# Substitutions in a nanobody against a nuclear transport factor 2 family protein

The target is a nuclear transport factor 2 family protein from Bacteroidota.

Target sequence: MTTQDVANRLVELMRMGQVQQVQEELYADDVTSTEPAHSPIPSATGKNAVMQKGAAFAAMIETRHGGSFSDAVVGGRYFSCAMTLDATFKEKGRMNLEEICVFEVKEGKIVSDQFFF

Starting nanobody, numbered sequentially rather than by an antibody scheme: QVQLQESGGGLVQAGGSLRLSCTVSGRISYGSYTGWFRQAAGKGREFVAAMQVFMGKTYHTDSVKGRFTISKDSAKNTMYLQMNSLKPEDTAVYYCAHDNRGSLQENPEAVDNWGQGTQVTVSS

All structures and effects on binding described here are computed predictions, not measurements.

1. The first round changes the binder's serine 29 to lysine in CDR1 and glycine 102 to tyrosine in CDR3. The old residues only graze the target's Asn96 and His38, respectively. The pair is predicted to be roughly neutral for affinity, so the starting design remains the parent sequence. Lys29 forms a salt bridge with the target's Glu98, and Tyr102 rests against its His38 and Phe117, but these added contacts bring no net gain.

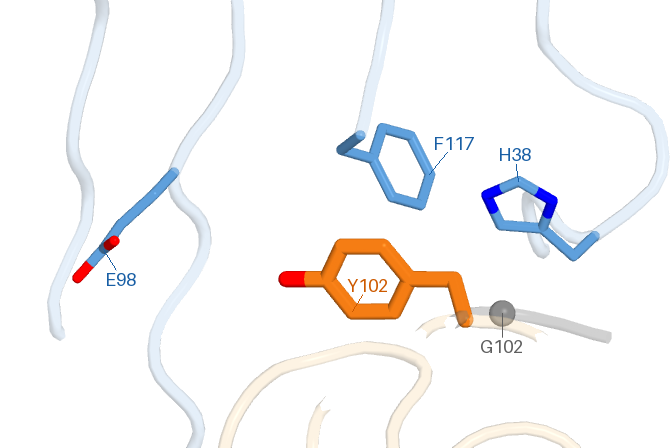
Glycine 102 to tyrosine near the target's His38, Glu98 and Phe117, with the old side chain gray, the new one orange and target residues blue. The close-ups each come from a single predicted structure, whose polar contacts are dashed; the text goes by what most predictions agree on, which may be fewer bonds.

2. Glycine 31 goes to arginine in CDR1, and phenylalanine 54 to glutamate in CDR2. Gly31 brushes the target's His38 and Phe117, while Phe54 lies against its Pro40, Met60, Phe89, Lys92 and Met95. With both substitutions, the modelled complex seems more loosely bound, and they are dropped. No reliable pose emerges. A charge in the largely nonpolar site around position 54 is probably costly, though Arg31 may also contribute.

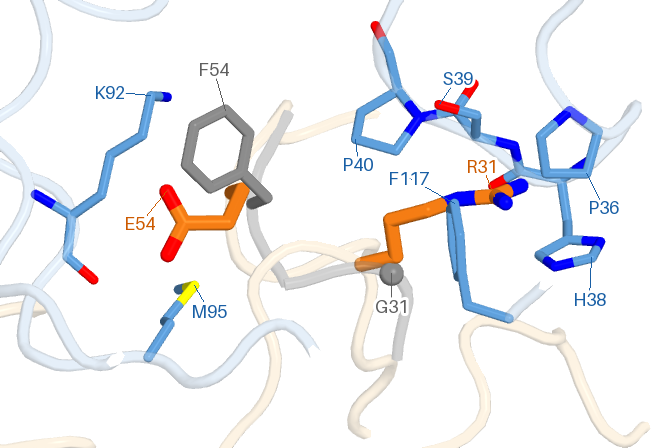
Phenylalanine 54 to glutamate and glycine 31 to arginine, overlaid on the earlier pose near the target's His38, Pro40, Lys92, Met95 and Phe117.

3. In CDR3, arginine 101 goes to tyrosine and glycine 102 to alanine. Arg101 makes no lasting contact, and Gly102 just reaches the target's His38. The prediction is that the pair may render the binder more potent, and it enters the parent sequence. Ala102 fits against the target's His38 and Phe117, while Tyr101 has no consistent partner. Added packing or a stiffer loop could explain the gain, and neither substitution can be credited alone.

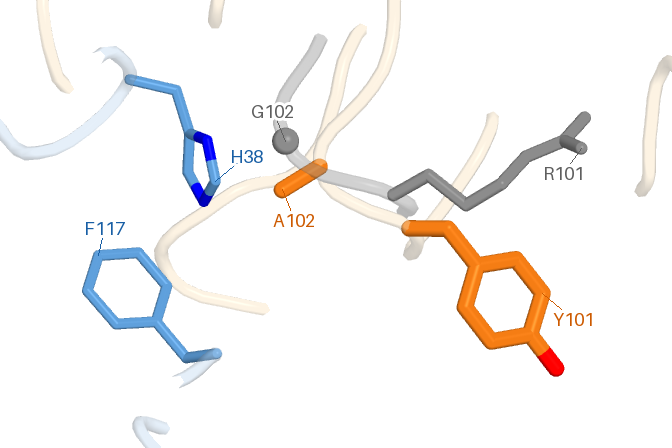
Glycine 102 to alanine and arginine 101 to tyrosine, with the target's His38 and Phe117.

4. This round changes arginine 27 to proline in CDR1 and alanine 102 to leucine. Arg27 hydrogen bonds to the target's Asn96 and forms a salt bridge with Glu98; Ala102 touches the target's His38 and Phe117. The substitutions reduce predicted affinity and are discarded. The binder cannot be placed with confidence. Proline cannot supply arginine's polar contacts and restricts the backbone, but an effect of leucine cannot be excluded.

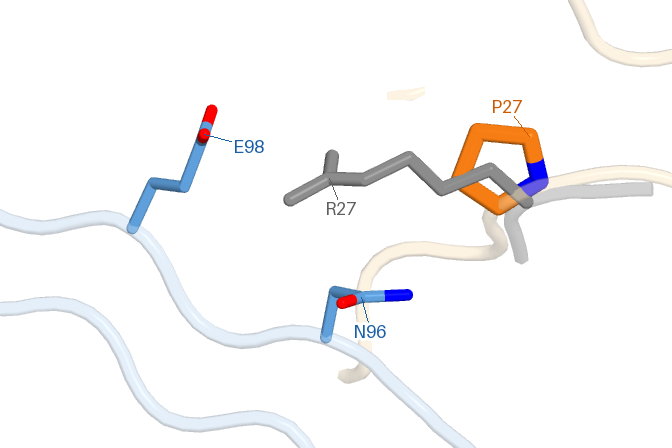
Arginine 27 to proline, with the target's Asn96 and Glu98.

5. Phenylalanine 54, seated in its nonpolar site with a backbone hydrogen bond to the target's Lys92, goes to leucine. The modelled complex seems more loosely bound, so Phe54 stays. Leucine reaches the same target residues but loses the hydrogen bond. The larger, flat ring probably fills the site better and holds the loop in place.

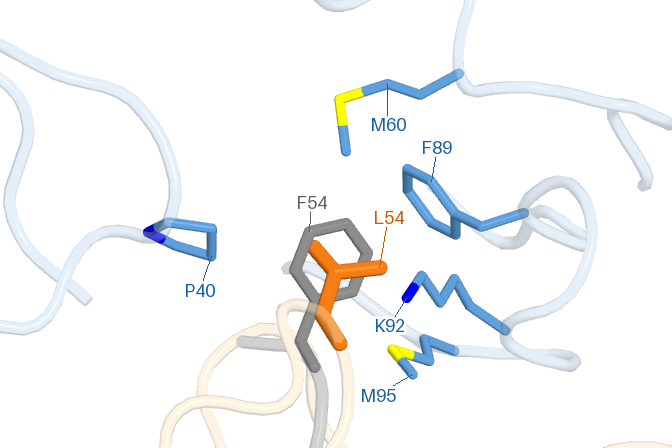
Phenylalanine 54 to leucine among the target's Pro40, Met60, Phe89, Lys92 and Met95.

6. Serine 29, in light contact with the target's Met95 and Asn96, goes to histidine. This may make the binder more potent in the prediction, and His29 joins the parent sequence. It packs against the target's Leu97, Glu98 and Phe117 and hydrogen bonds to the Glu98 backbone. A polar ring likely suits this spot because it can both cover surface and satisfy an exposed backbone group. Nearby, the binder's Tyr101 now reaches the target's Phe117, while Ala102 leaves His38.

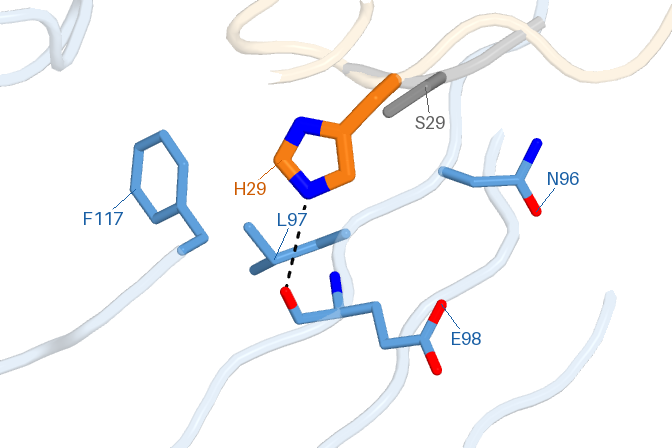
Serine 29 to histidine, with the target's Asn96, Leu97, Glu98 and Phe117.

7. Arginine 27 goes to glutamate, and valine 53 to isoleucine in CDR2. Arg27 hydrogen bonds to the target's Asn96, and Val53 leans on its Met95. The substitutions lower predicted affinity and are not kept. Glu27 still touches Asn96 but without the hydrogen bond, and Ile53 hardly meets Met95. Either loss could matter, as could placing a negative charge near the target's acidic Asp86 and Glu98.

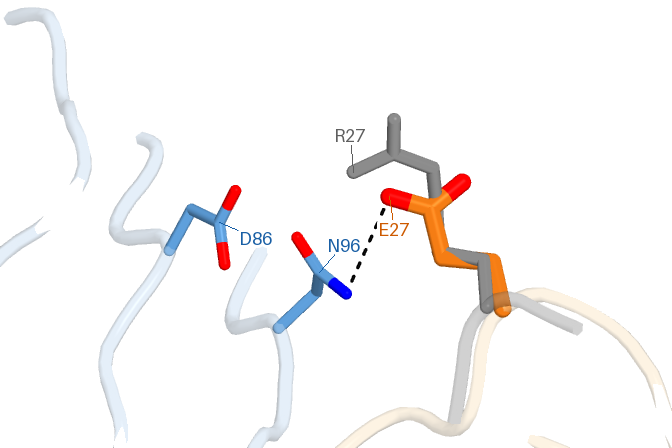
Arginine 27 to glutamate, with the target's Asp86 and Asn96.

8. Tyrosine 30 in CDR1 goes to glutamine. Tyr30 contacts the target's Pro40, Ile41, Phe57, Met95, Leu97 and Phe117, and its backbone pairs with that of Asn96. With glutamine, the modelled complex seems far more loosely bound, and the substitution is rejected. Gln30 keeps the backbone pairing and adds a hydrogen bond to the target's Glu99, but of the nonpolar partners only Leu97 and Phe117 remain. The binder's His29 and Phe54 lose packing too, suggesting that a hydrophobic residue here anchors the wider interface.

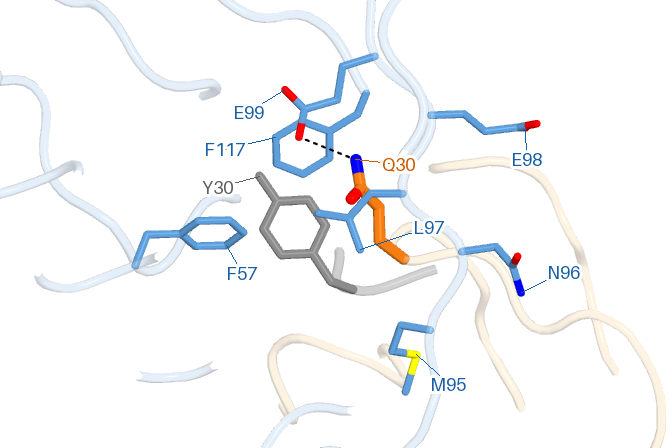
Tyrosine 30 to glutamine, with the target's Phe57, Met95, Asn96, Leu97, Glu99 and Phe117.

9. Methionine 55 in CDR2, which rests on the target's Pro40, goes to leucine. The substitution may render the binder more potent as modelled, and it passes into the parent sequence. Leu55 touches the same proline, so the contacts do not explain the gain. Perhaps a less flexible side chain gives up less freedom on binding.

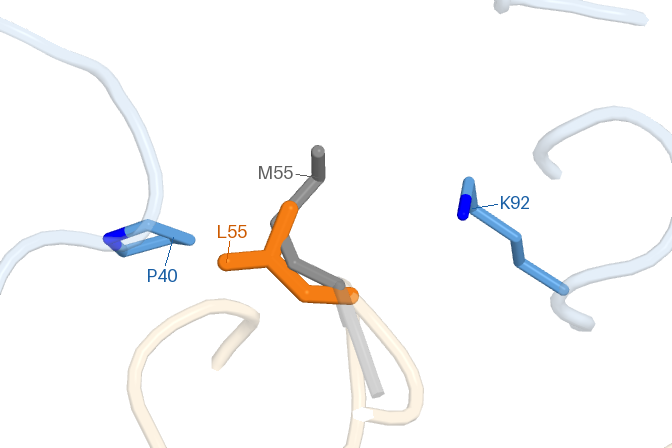
Methionine 55 to leucine, with the target's Pro40 and Lys92.

10. Isoleucine 28 in CDR1, whose contact is a backbone hydrogen bond with the backbone of the target's Asn96, goes to glutamate. The substitution reduces predicted affinity, so Ile28 stays. The hydrogen bond survives, leaving no obvious cause at the interface. Isoleucine branches at its beta carbon and favors an extended backbone, which may help CDR1 lie along the target's strand.

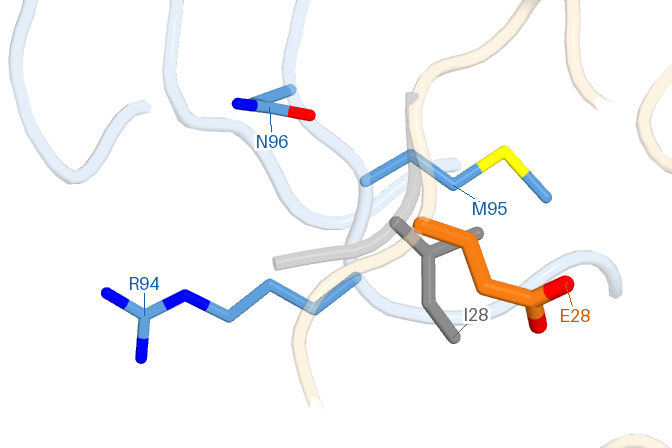
Isoleucine 28 to glutamate beside the target's Arg94, Met95 and Asn96.

11. Leucine 55 goes to tryptophan and tyrosine 101 to leucine. Leu55 sits on the target's Pro40; Tyr101 by now packs against the target's Phe117 and makes a backbone hydrogen bond to His38. The modelled complex seems less tightly bound, and both are dropped. Trp55 adds contact with the target's Lys92 and a hydrogen bond to the Pro40 backbone, whereas Leu101 holds no stable contact. The loss in CDR3 may outweigh those additions, or tryptophan may itself fit poorly.

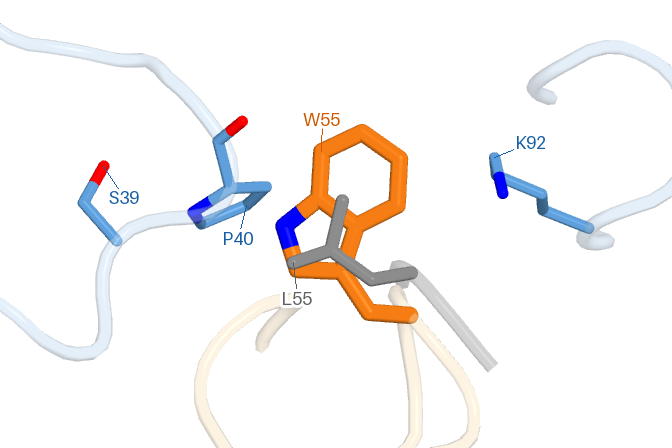
Leucine 55 to tryptophan, with the target's Ser39, Pro40 and Lys92.

12. Tyrosine 30, still in the nonpolar pocket around the target's Ile41, Phe57 and Leu97, goes to isoleucine. The binder may be more potent by this prediction, and Ile30 enters the parent sequence. It keeps the backbone pairing and most of the packing, trading the target's Phe117 for Phe89. Taken with round 8, this suggests that the pocket needs hydrophobic shape rather than an aromatic ring or a polar tip.

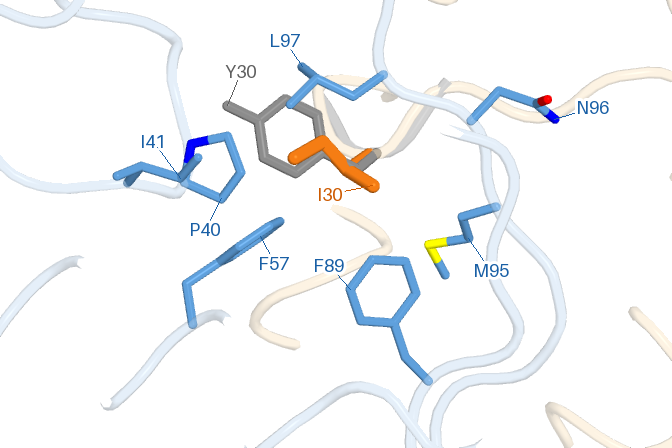
Tyrosine 30 to isoleucine among the target's Pro40, Ile41, Phe57, Phe89, Met95, Asn96 and Leu97.

13. Phenylalanine 54 goes to leucine, this time alongside Ile30 and Leu55. Phe54 has the same contacts as in round 5. The substitution reduces predicted affinity and is discarded. Leu54 loses both the hydrogen bond and the packing with the target's Lys92. The same result in two backgrounds strengthens the case for the ring.

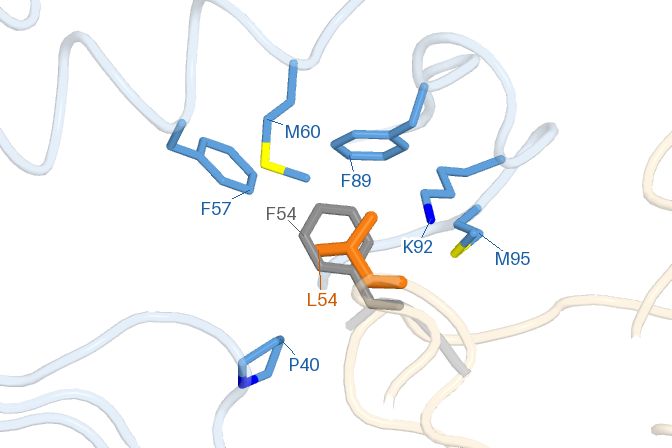
Phenylalanine 54 to leucine, with the target's Pro40, Phe57, Met60, Phe89, Lys92 and Met95.

14. Isoleucine 28, backbone-paired with the target's Asn96, goes to leucine. The modelled complex seems more loosely bound, and the parent sequence stands. The pairing persists, but the binder's Arg27 loses its hydrogen bond to Asn96. Because leucine matches isoleucine in size and is also nonpolar, the position of the branch probably matters.

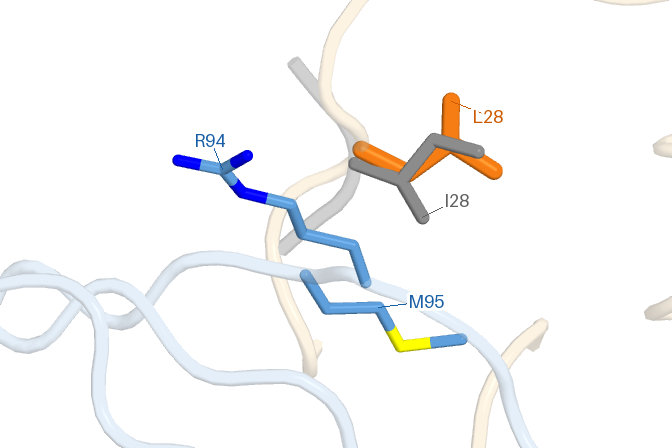
Isoleucine 28 to leucine beside the target's Arg94 and Met95.

15. Isoleucine 28 and leucine 55, which contact the target's Asn96 and Pro40 respectively, both go to arginine. The pair may leave the binder less potent as modelled, and it is not kept. Arg28 retains the backbone pairing, but Arg55 leaves Pro40 and only skims the target's Ala37, His38 and Ser39. The binder's Arg27 and Tyr101 also lose contacts. Both the missing beta branch and the lost nonpolar packing are plausible causes.

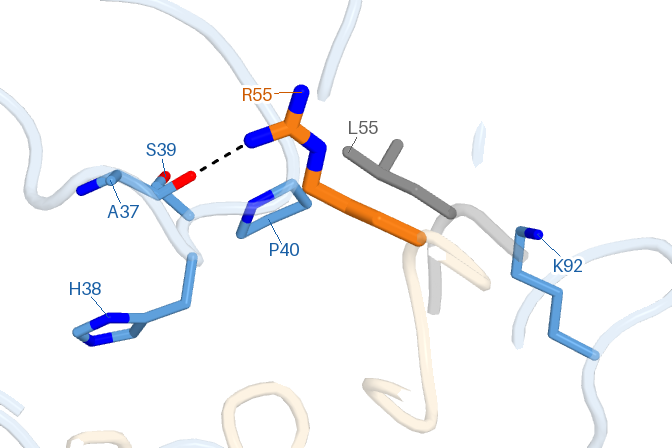
Leucine 55 to arginine near the target's Ala37, His38, Ser39, Pro40 and Lys92.

16. Tyrosine 33 in CDR1, which grazes the target's His38, goes to leucine. The substitution is about neutral for predicted affinity, and Tyr33 is retained. Leu33 makes no persistent contact, so this position seems peripheral to binding.

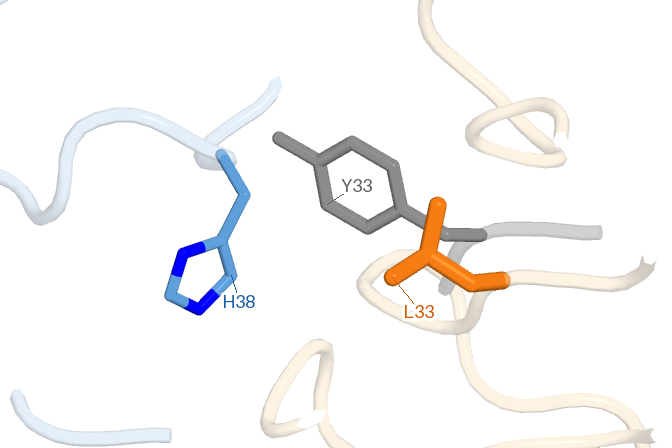
Tyrosine 33 to leucine, with the target's His38.

17. Glycine 31, just within reach of the target's His38, Pro40 and Phe117, goes to phenylalanine. The modelled complex seems more loosely bound, so Gly31 stays. Phe31 packs against the target's Pro40, Ile41, Leu97 and Phe117, but the binder's Ile30 and Phe54 lose Pro40, and His29 loses Phe117. The ring appears to displace neighbors from surface they already use.

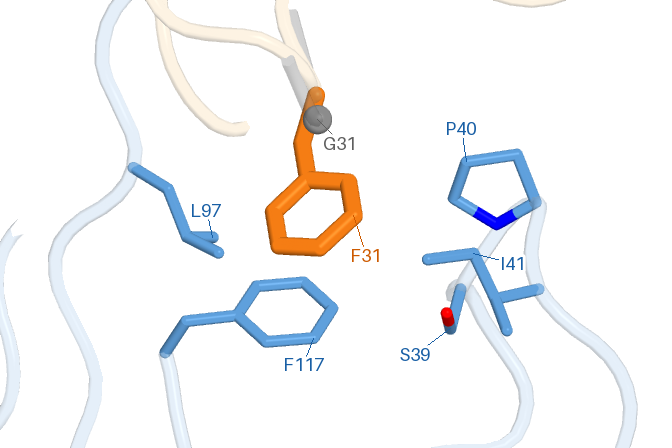
Glycine 31 to phenylalanine, with the target's Ser39, Pro40, Ile41, Leu97 and Phe117.

The best design is the parent sequence from round 12, carrying His29, Ile30, Leu55, Tyr101 and Ala102. It is predicted to bind far better than the starting design, although confidence in its interface is only moderate.

Final sequence: QVQLQESGGGLVQAGGSLRLSCTVSGRIHIGSYTGWFRQAAGKGREFVAAMQVFLGKTYHTDSVKGRFTISKDSAKNTMYLQMNSLKPEDTAVYYCAHDNYASLQENPEAVDNWGQGTQVTVSS

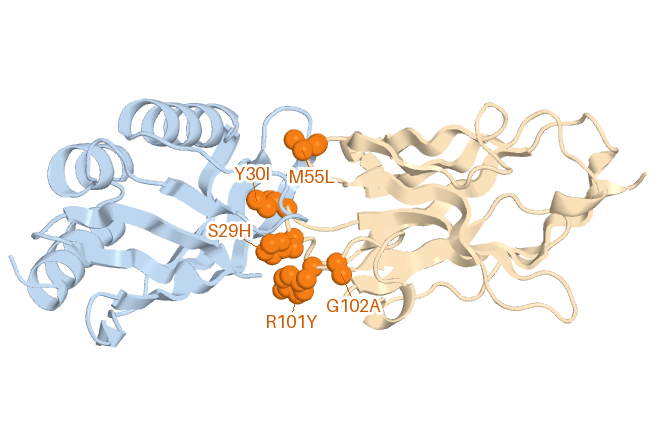
The final complex, with the target pale blue, the binder pale orange and side chains that differ from the start as orange spheres.

The predictions favor a binder that pairs its CDR1 backbone with the target's strand at Asn96 and fills the adjacent nonpolar surface from positions 30 and 54. Position 30 suits a branched hydrophobic residue, reaching the target's Ile41, Phe57 and Leu97. Position 54 prefers phenylalanine, set among the target's Pro40, Met60, Phe89, Lys92 and Met95.

Around these anchors, they favor beta-branched isoleucine at binder position 28, histidine at 29 against the target's Glu98 and Phe117, and leucine at 55 on the target's Pro40. The binder's Arg27 and its Tyr101 and Ala102 pair are also favored, though their substitutions were only tested two at a time. The predictions argue against a polar side chain at 30, a smaller or probably a charged one at 54, bulk at 31, and new contacts that come at the expense of the anchors.